The starting design is a 93-residue helical minibinder set against the probable ATP-dependent transporter ycf16 from Cyanophora paradoxa. All structures and binding outcomes here are computed; none has been measured.

Target sequence: MSTEKTKILEVKNLKAQVDGTEILKGVNLTINSGEIHAIMGPNGSGKSTFSKILAGHPAYQVTGGEILFKNKNLLELEPEERARAGVFLAFQYPIEIAGVSNIDFLRLAYNNRRKEEGLTELDPLTFYSIVKEKLNVVKMDPHFLNRNVNEGFSGGEKKRNEILQMALLNPSLAILDETDSGLDIDALRIVAEGVNQLSNKENSIILITHYQRLLDYIVPDYIHVMQNGRILKTGGAELAKELEIKGYDWLNELEMVKK

Starting binder sequence: DDDDDDDEEEIKEEFVKFMKDIFKGALKSSGLSAEQIKEIVDKIDEQEKKHDDLEELFENLFDYLFYIMLYIVPDPKVRRKAFKKLRKFFKRR

Predicted starting complex, target first:
């Protein structure tokens, strides 16, 4: 008897377009629970389009294929329903929200989930105690809880706030789009520490990046290299070193030779 | 066509008005104060000014709506209705 891995996400021949232009041209990807996957590729490869399709962004249109999350058709769920089903999406450029403090924002989200699960809402003091413990995980200064969501935050502070949100929501699948490339070394370490502390056998993480240095700190189980809307190569963590040495140019040659 | 720039600006104005209506409707049951709701809705005008490109504006306001629906709006019927309206807007285009 073999030990079965539980599939959490299965993407089958996914095709998608934006404004009539086909961007994803047949993506195949399987993610099992407990795995860390990295999707890499040059700008324009389709990486961000893939994350937008998973989020349910209506400007991005699926033209073929299917996406199963926990064996259910993800495409039938509205964007926030996907998140409530356990898909956490960290956008490439986190949104600032005026008029709402970070702590109130987090409390509302947490209590909305509790209400849907039939649990009593937490009062503000009890919720603060829970958040305070999570702040230690992400090494975030508590003063940021009293500021408006992401307003005036540095890139690193926004990243810590995203990890805090992930720690509080405890998703089954987290999609972290790290293609912004504006992270300094300290911010990079903060993201890596948060991911490494929160990753476990019951959740899965997709990192979207073209920055090989991030993978020095977060060792993925699989690396997928995307180009021209397709995954051309999948390998283990060692593939990052190959990409560092060869760059992405050899993928053009690989794509042509396979034909 | 000489009207292409005017058409894009008209689409942006229509989209912004459409999104403001969605936000105002959805936030009524949020428990936020009228001042807080106004600040959230007024941010939409800031996004329109920041983003000359229509695609960028669509993406940023979608992300904004997504965060509001996920974290702030408690009623699932209100959330589903908002996204259904948004899908209809994009299908008309």
């Amino acid at each position: 008897m073999s030990t079965e891995k539980t599939k959490i996400l299965e993407v089958k021949n996914l095709k998608a377009q934006v404004d009539g232009t086909e961007i994803l041209k047949g993506v195949n990807l399987t993610i099992n629970s407990g795995e860390i996957h990295a999707i890499m590729g040059p700008n324009g490869s389709g990486k961000s389009t893939f994350s937008k399709i998973l989020a349910g962004h209506p400007a991005y249109q699926v033209t073929g294929g299917e996406i199963l999350f926990k064996n259910k058709n993800l495409l039938e769920l509205e964007p926030e329903e996907r998140a409530r089903a356990g898909v956490f999406l960290a956008f490439q450029y986190p949104i600032e929200i005026a008029g709402v403090s970070n702590i109130d924002f987090l409390r509302l989200a947490y209590n909305n989930r509790r209400k849907e699960e039939g649990l009593t809402e937490l009062d503000p003091l009890t919720f603060y105690s829970i958040v305070k413990e999570k702040l230690n995980v992400v090494k975030m200064d508590p003063h940021f809880l009293n500021r408006n969501v992401n307003e005036g935050f540095s890139g690193g502070e926004k990243k810590r706030n995203e990890i805090l949100q992930m720690a509080l929501l405890n998703p089954s699948l987290a999609i972290l789009d790290e293609t912004d490339s504006g992270l300094d070394i300290d911010a990079l370490r903060i993201v890596a520490e948060g991911v490494n502390q929160l990753s476990n056998k019951e959740n899965s993480i997709i990192l979207i990046t073209h920055y090989q240095r991030l993978l020095d700190y977060i060792v993925p189980d699989y690396i997928h290299v995307m180009q021209n809307g397709r995954i051309l190569k999948t390998g283990g963590a060692e593939l990052a070193k190959e990409l560092e040495i060869k760059g992405y140019d050899w993928l053009n040659e690989l794509e042509m030779v396979k034909k | 066509d000489d009207d292409d720039d005017d058409d894009e600006e008209e689409i942006k104005e229509e989209f912004v008005k459409f999104m403001k209506d969605i936000f105002k409707g959805a936030l009524k049951s949020s428990g936020l104060s009228a001042e807080q709701i106004k600040e959230i809705v007024d941010k939409i005008d800031e996004q329109e000014k920041k983003h000359d490109d229509l695609e960028e504006l669509f993406e940023n306001l979608f992300d904004y709506l997504f965060y509001i629906m996920l974290y702030i709006v408690p009623d699932p019927k209100v959330r589903r209705k908002a996204f259904k309206k948004l899908r209809k807007f994009f299908k008309r285009r």

The binder's third helix lies across the target, presenting Phe62, Phe66, Tyr67, Leu70, Tyr71 and Ile72 to a largely nonpolar surface that includes target Pro79, Ala83, Phe91, Ile97 and Phe105. The second helix follows the target loop from Glu96 to Val100, and the fourth offers arginines to target Glu78, Glu80, Glu81 and Glu116. Each variant alters the incumbent, meaning the best binder design so far.

## Position 66

Does the variant with tyrosine in place of Phe66 retain less predicted affinity than the starting design?

Result: No, it holds more. The ring keeps its contacts with target Pro79 and Phe91 and now reaches Leu89, so the longer side chain may fill the site better. A distant salt bridge also appears between binder Arg93 and target Asp19. Tyr66 is carried forward.

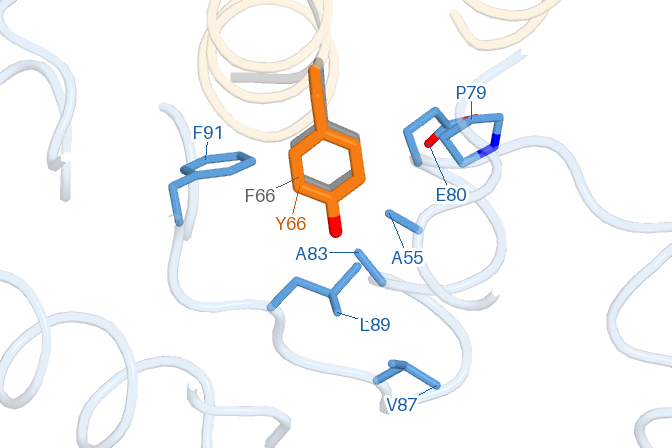
Tyrosine (orange) in place of Phe66 (gray), with target residues including Pro79, Leu89 and Phe91 in blue. Here and below, any dashes link polar atoms that lie close in one sampled model; the discussion ignores those that don't recur across predictions.

## Position 59

Would methionine in place of Glu59 give a better binder?

Result: No, a worse one is predicted. Glutamate lies against target Lys52 and hydrogen-bonds to Tyr60. Methionine touches both but gives up that bond, which suggests that nonpolar contact alone is a poor substitute here. The incumbent stands.

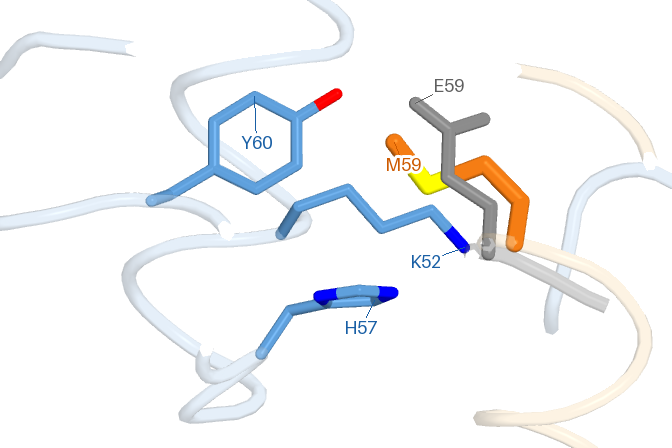
Methionine in place of Glu59, beside target Lys52, His57 and Tyr60.

## Position 36

What effect does valine in place of Gln36 have on affinity?

Result: The prediction shows no discernible effect. Glutamine hydrogen-bonds to the backbone of target Gly99, whereas valine only grazes that loop. The bond appears dispensable, but with nothing gained, Gln36 stays.

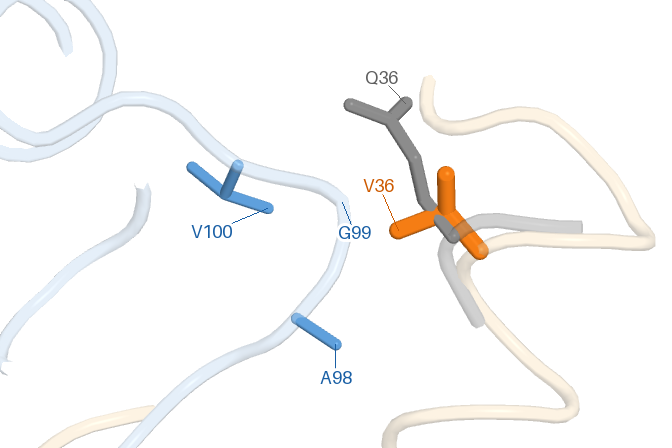
Valine in place of Gln36, near target Ala98, Gly99 and Val100.

## Positions 59 and 90

Is binding tighter or looser with arginine in place of Glu59 and tryptophan in place of Phe90?

Result: Neither, really, as modelled. Arginine leaves target Lys52 and Tyr60 for a salt bridge with Asp19. Tryptophan keeps contact with target Ala59 but loses Pro58. The replacements could each be neutral or could cancel, and neither is kept.

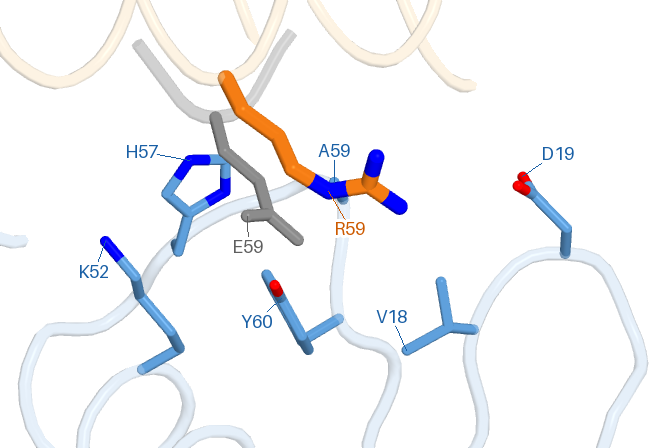
Arginine in place of Glu59, with target Asp19, Lys52 and Tyr60.

## Position 70

True or false: would tryptophan in place of Leu70 make the variant outperform the incumbent?

Result: False, it is expected to underperform. Leucine rests on target Ala83, and tryptophan reaches Arg84 and Leu169 as well. However, neighbouring binder Tyr71 loses its backbone hydrogen bond to target Ala109. The large ring may win its contacts by disturbing how the helix sits, and Leu70 stays.

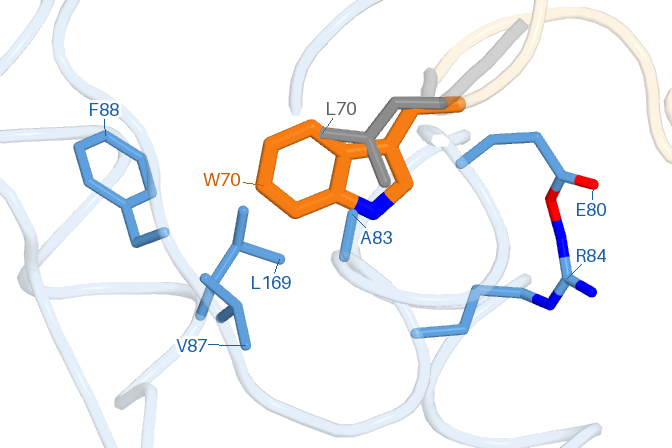
Tryptophan in place of Leu70, among target Ala83, Arg84 and Leu169.

## Position 67

Does the variant with aspartate in place of Tyr67 retain less affinity than the incumbent?

Result: Yes, it is predicted to retain far less. Tyrosine lies against target Phe91 and Ile95, while aspartate finds no lasting partner. Binder Asp63 also loses its salt bridge to target Lys52. A short, charged side chain probably cannot cover this hydrophobic patch and is costly to shield from water. Tyr67 remains.

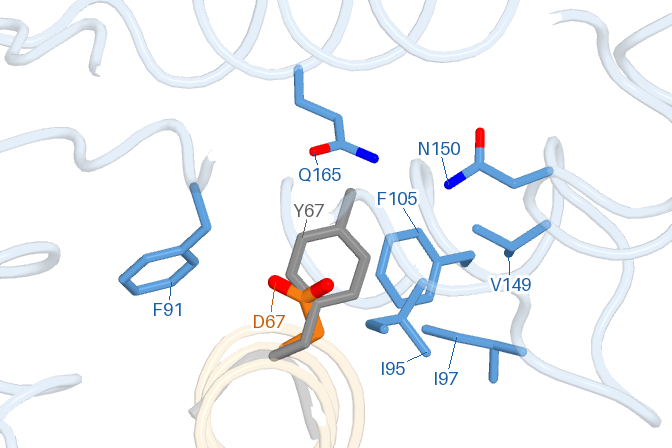
Aspartate in place of Tyr67, with target Phe91, Ile95 and Ile97.

## Position 79

Would lysine in place of Arg79 give a better binder?

Result: Yes, a better one is predicted. Arginine pairs with target Glu80 and Glu116 but sits close to the positive Arg84. Lysine still touches Glu80 and keeps the Glu116 bridge, without that close approach. Reduced repulsion may help, though it is an incomplete explanation, because binder Arg80 picks up both a Glu80 bridge and the proximity to Arg84. Lys79 joins Tyr66 in the incumbent.

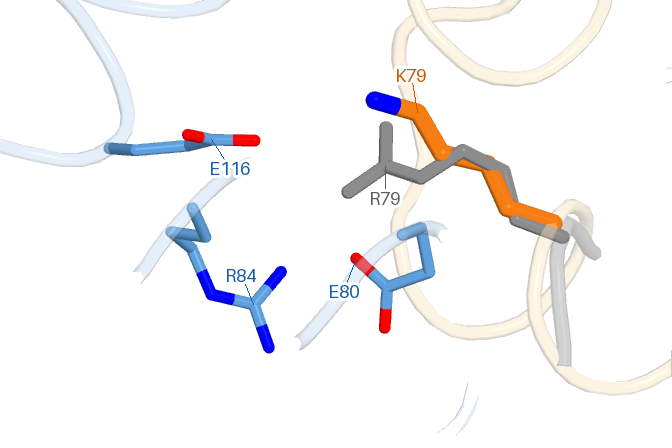
Lysine in place of Arg79, beside target Glu80, Arg84 and Glu116.

## Position 72

How does leucine in place of Ile72 affect affinity?

Result: Computed affinity shows no discernible change. Leucine keeps contact with target Phe105 and Leu108 but loses Ile97, which binder Ile40 and Tyr67 now touch. The hydrophobic contact seems simply to be redistributed. Ile72 stays.

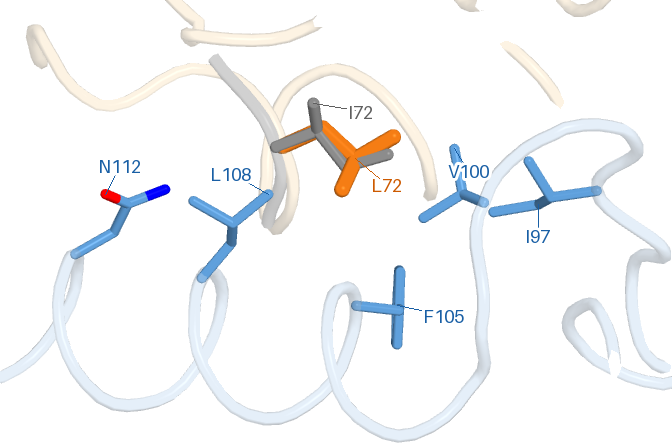
Leucine in place of Ile72, near target Ile97, Phe105 and Leu108.

## Positions 63 and 80

Tighter or looser binding with asparagine in place of Asp63 and lysine in place of Arg80?

Result: Neither, by prediction. Asparagine still touches target Phe91 and Ile95 but cannot form the salt bridge to Lys52. Lysine keeps the bridge to target Glu81 while shedding both the Glu80 bridge and the closeness to Arg84. Lost attraction and relieved repulsion may balance, and the pair is set aside.

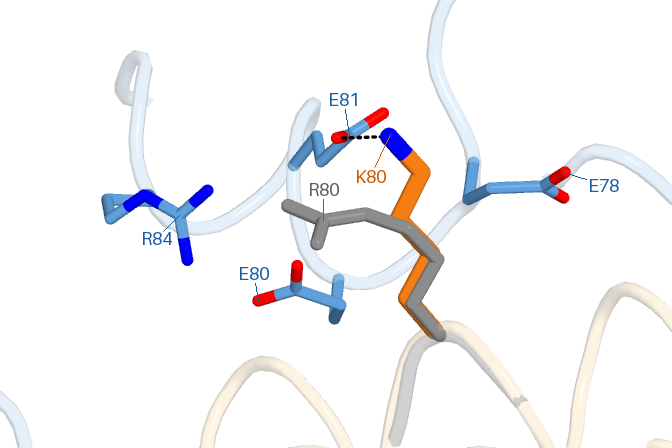
Lysine in place of Arg80, with target Glu78, Glu80, Glu81 and Arg84.

## Position 31

True or false: with aspartate in place of Gly31, would the variant outperform the incumbent?

Result: False, the two are expected to tie. Neither residue makes lasting contact with the target from this binder loop, so the new charge has no evident partner. Gly31 remains.

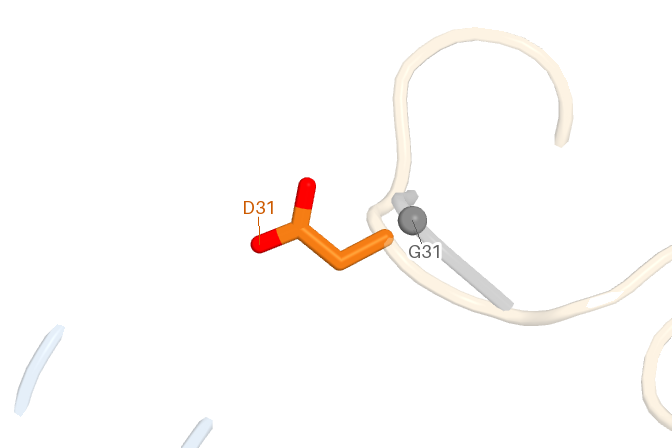
Aspartate in place of Gly31, with no target residue near enough to show.

## Positions 43 and 65

Does the variant with glutamine in place of Lys43 and phenylalanine in place of Leu65 retain less affinity than the incumbent?

Result: No, it is predicted to hold more. Lysine's salt bridge with target Glu96 gives way to hydrogen bonds from glutamine to the backbone of Glu96 and Ala98, a natural pairing for an amide and an exposed loop. Position 65 has no lasting target contact before or after, although phenylalanine could alter packing within the binder. Neither replacement can be credited alone, and both are carried forward.

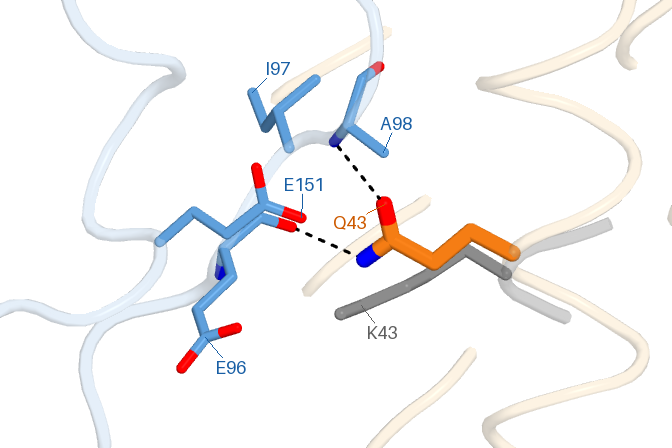
Glutamine in place of Lys43, alongside target Glu96, Ile97 and Ala98.

## Position 72, tyrosine

Would tyrosine in place of Ile72 give a better binder?

Result: No, a far worse one is predicted. Tyrosine keeps the contacts with target Phe105 and Leu108 and adds Ala109. Meanwhile, binder Glu39, Ile40 and Gln43 lose contacts with target Gly99, Val100 and Ala98, respectively. The bulky ring plausibly pushes the second helix away from that loop. Ile72 stays.

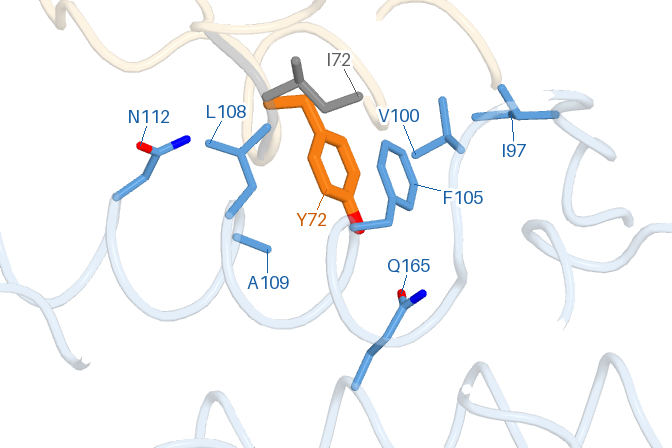
Tyrosine in place of Ile72, among target Val100, Phe105, Leu108 and Ala109.

## Position 72, leucine revisited

With Gln43 and Phe65 now in the binder, what does leucine in place of Ile72 do to affinity?

Result: Again, no discernible effect is predicted. Both side chains touch target Phe105 and Leu108. Set beside the tyrosine variant, this suggests that moderate size and aliphatic character matter more than where the chain branches. The incumbent is unchanged.

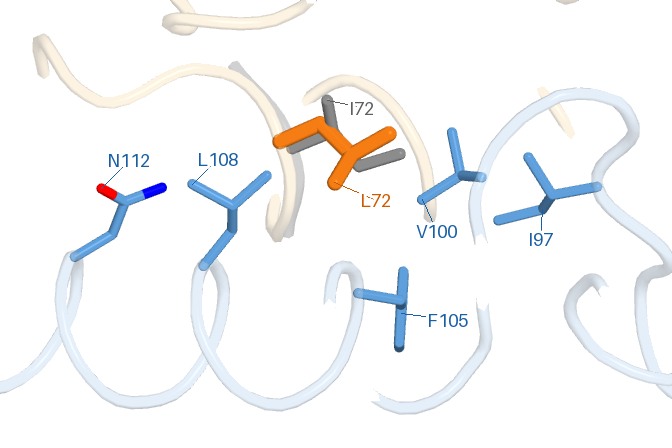
Leucine in place of Ile72, beside target Phe105 and Leu108.

## Position 39

Tighter or looser binding with lysine in place of Glu39?

Result: Neither, really, in the model. Lysine still rests against target Gly99 but lacks glutamate's hydrogen bond to its backbone. Neither that bond nor the sign of the charge appears decisive, and Glu39 remains.

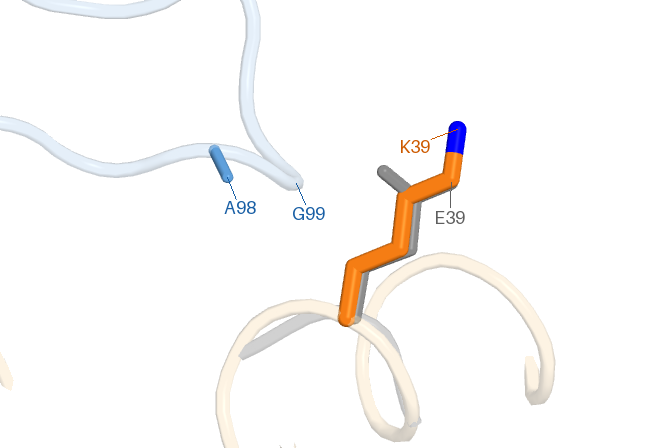
Lysine in place of Glu39, near target Ala98 and Gly99.

## Positions 47 and 59

True or false: would tyrosine in place of Gln47, together with methionine in place of Glu59, outperform the incumbent?

Result: False, a tie is predicted. Tyrosine only brushes target Ile95, where glutamine had no lasting contact. Methionine trades a salt bridge with target Lys52 and a hydrogen bond to His57 for packing against both and Tyr60. Alone, it fared worse in an earlier design, so Tyr47 or the replacements adopted since may offset its cost; the contacts do not settle which. Neither replacement is kept.

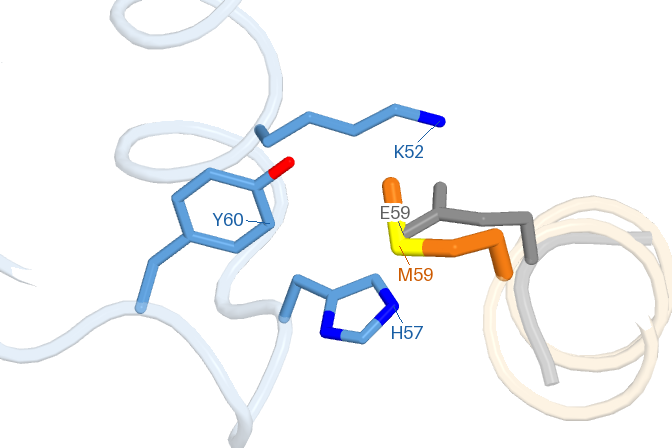
Methionine in place of Glu59, with target Lys52, His57 and Tyr60.

## Position 29

Does the variant with threonine in place of Ser29 retain less affinity than the incumbent?

Result: No, its computed affinity is about the same. This position on the binder's first helix does not steadily engage the target with either side chain. Ser29 stays.

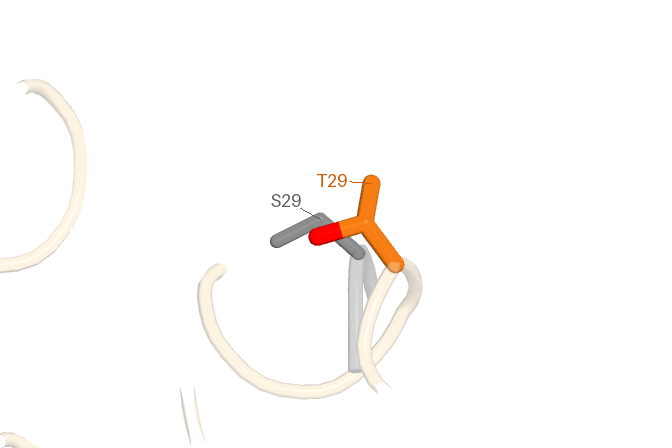
Threonine in place of Ser29, with no target residue close enough to draw.

## Position 7

Would glutamate in place of Asp7 give a better binder?

Result: No, an equivalent one is expected. The replacement preserves the charge, and neither residue has a lasting partner on the target. Asp7 remains.

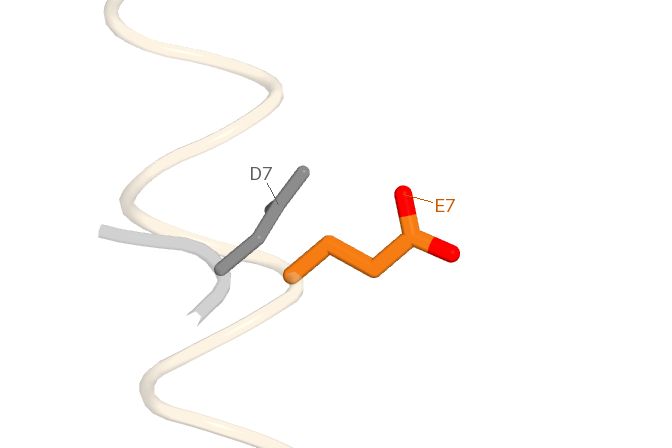
Glutamate in place of Asp7, too far from the target for any of its residues to appear.

## What this target wants

The best design carries tyrosine in place of Phe66, lysine in place of Arg79, glutamine in place of Lys43 and phenylalanine in place of Leu65. It is predicted to bind far better than the starting design, and its interface is modelled with confidence.

Final binder sequence: DDDDDDDEEEIKEEFVKFMKDIFKGALKSSGLSAEQIKEIVDQIDEQEKKHDDLEELFENLFDYFYYIMLYIVPDPKVKRKAFKKLRKFFKRR

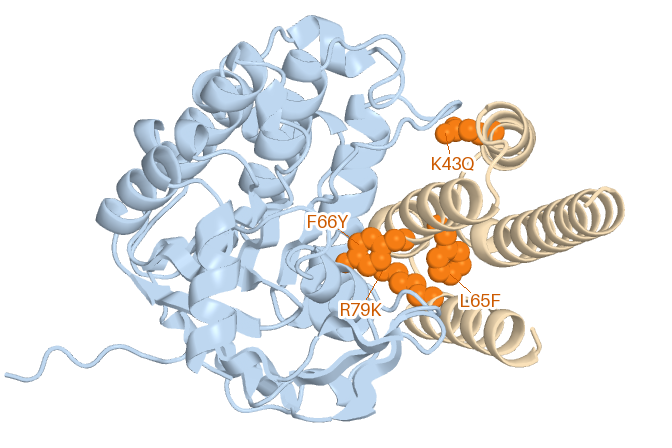
The final complex, with the target in pale blue, the binder in pale orange and the side chains that differ from the start as orange spheres.

The predictions favor a hydrophobic face on the binder's third helix, with tyrosines at 66 and 67 against target Leu89, Phe91 and Ile95. Beside them, they favor medium-sized aliphatic side chains: leucine at 70, and isoleucine or leucine at 72. Binder Phe62 and Tyr71 also sit well within the interface, though no variant tests them.

Around that face, the predictions favor lysine over arginine at binder position 79, opposite target Glu116. Glutamate suits position 59, near target Lys52, and no alternative tried improves on it. Glutamine at 43, bonding to the target loop's backbone, is supported only in combination with binder Phe65.

The replacements to avoid, by prediction, are above all aspartate at 67 and tyrosine at 72, followed by tryptophan at 70 and methionine alone at 59. Those tried at binder positions 7, 29, 31, 36 and 39 make little difference. At 70 and 72, a larger ring touches more of the target yet lowers predicted affinity, so the better choice is a side chain that fits while leaving its neighbours' contacts intact.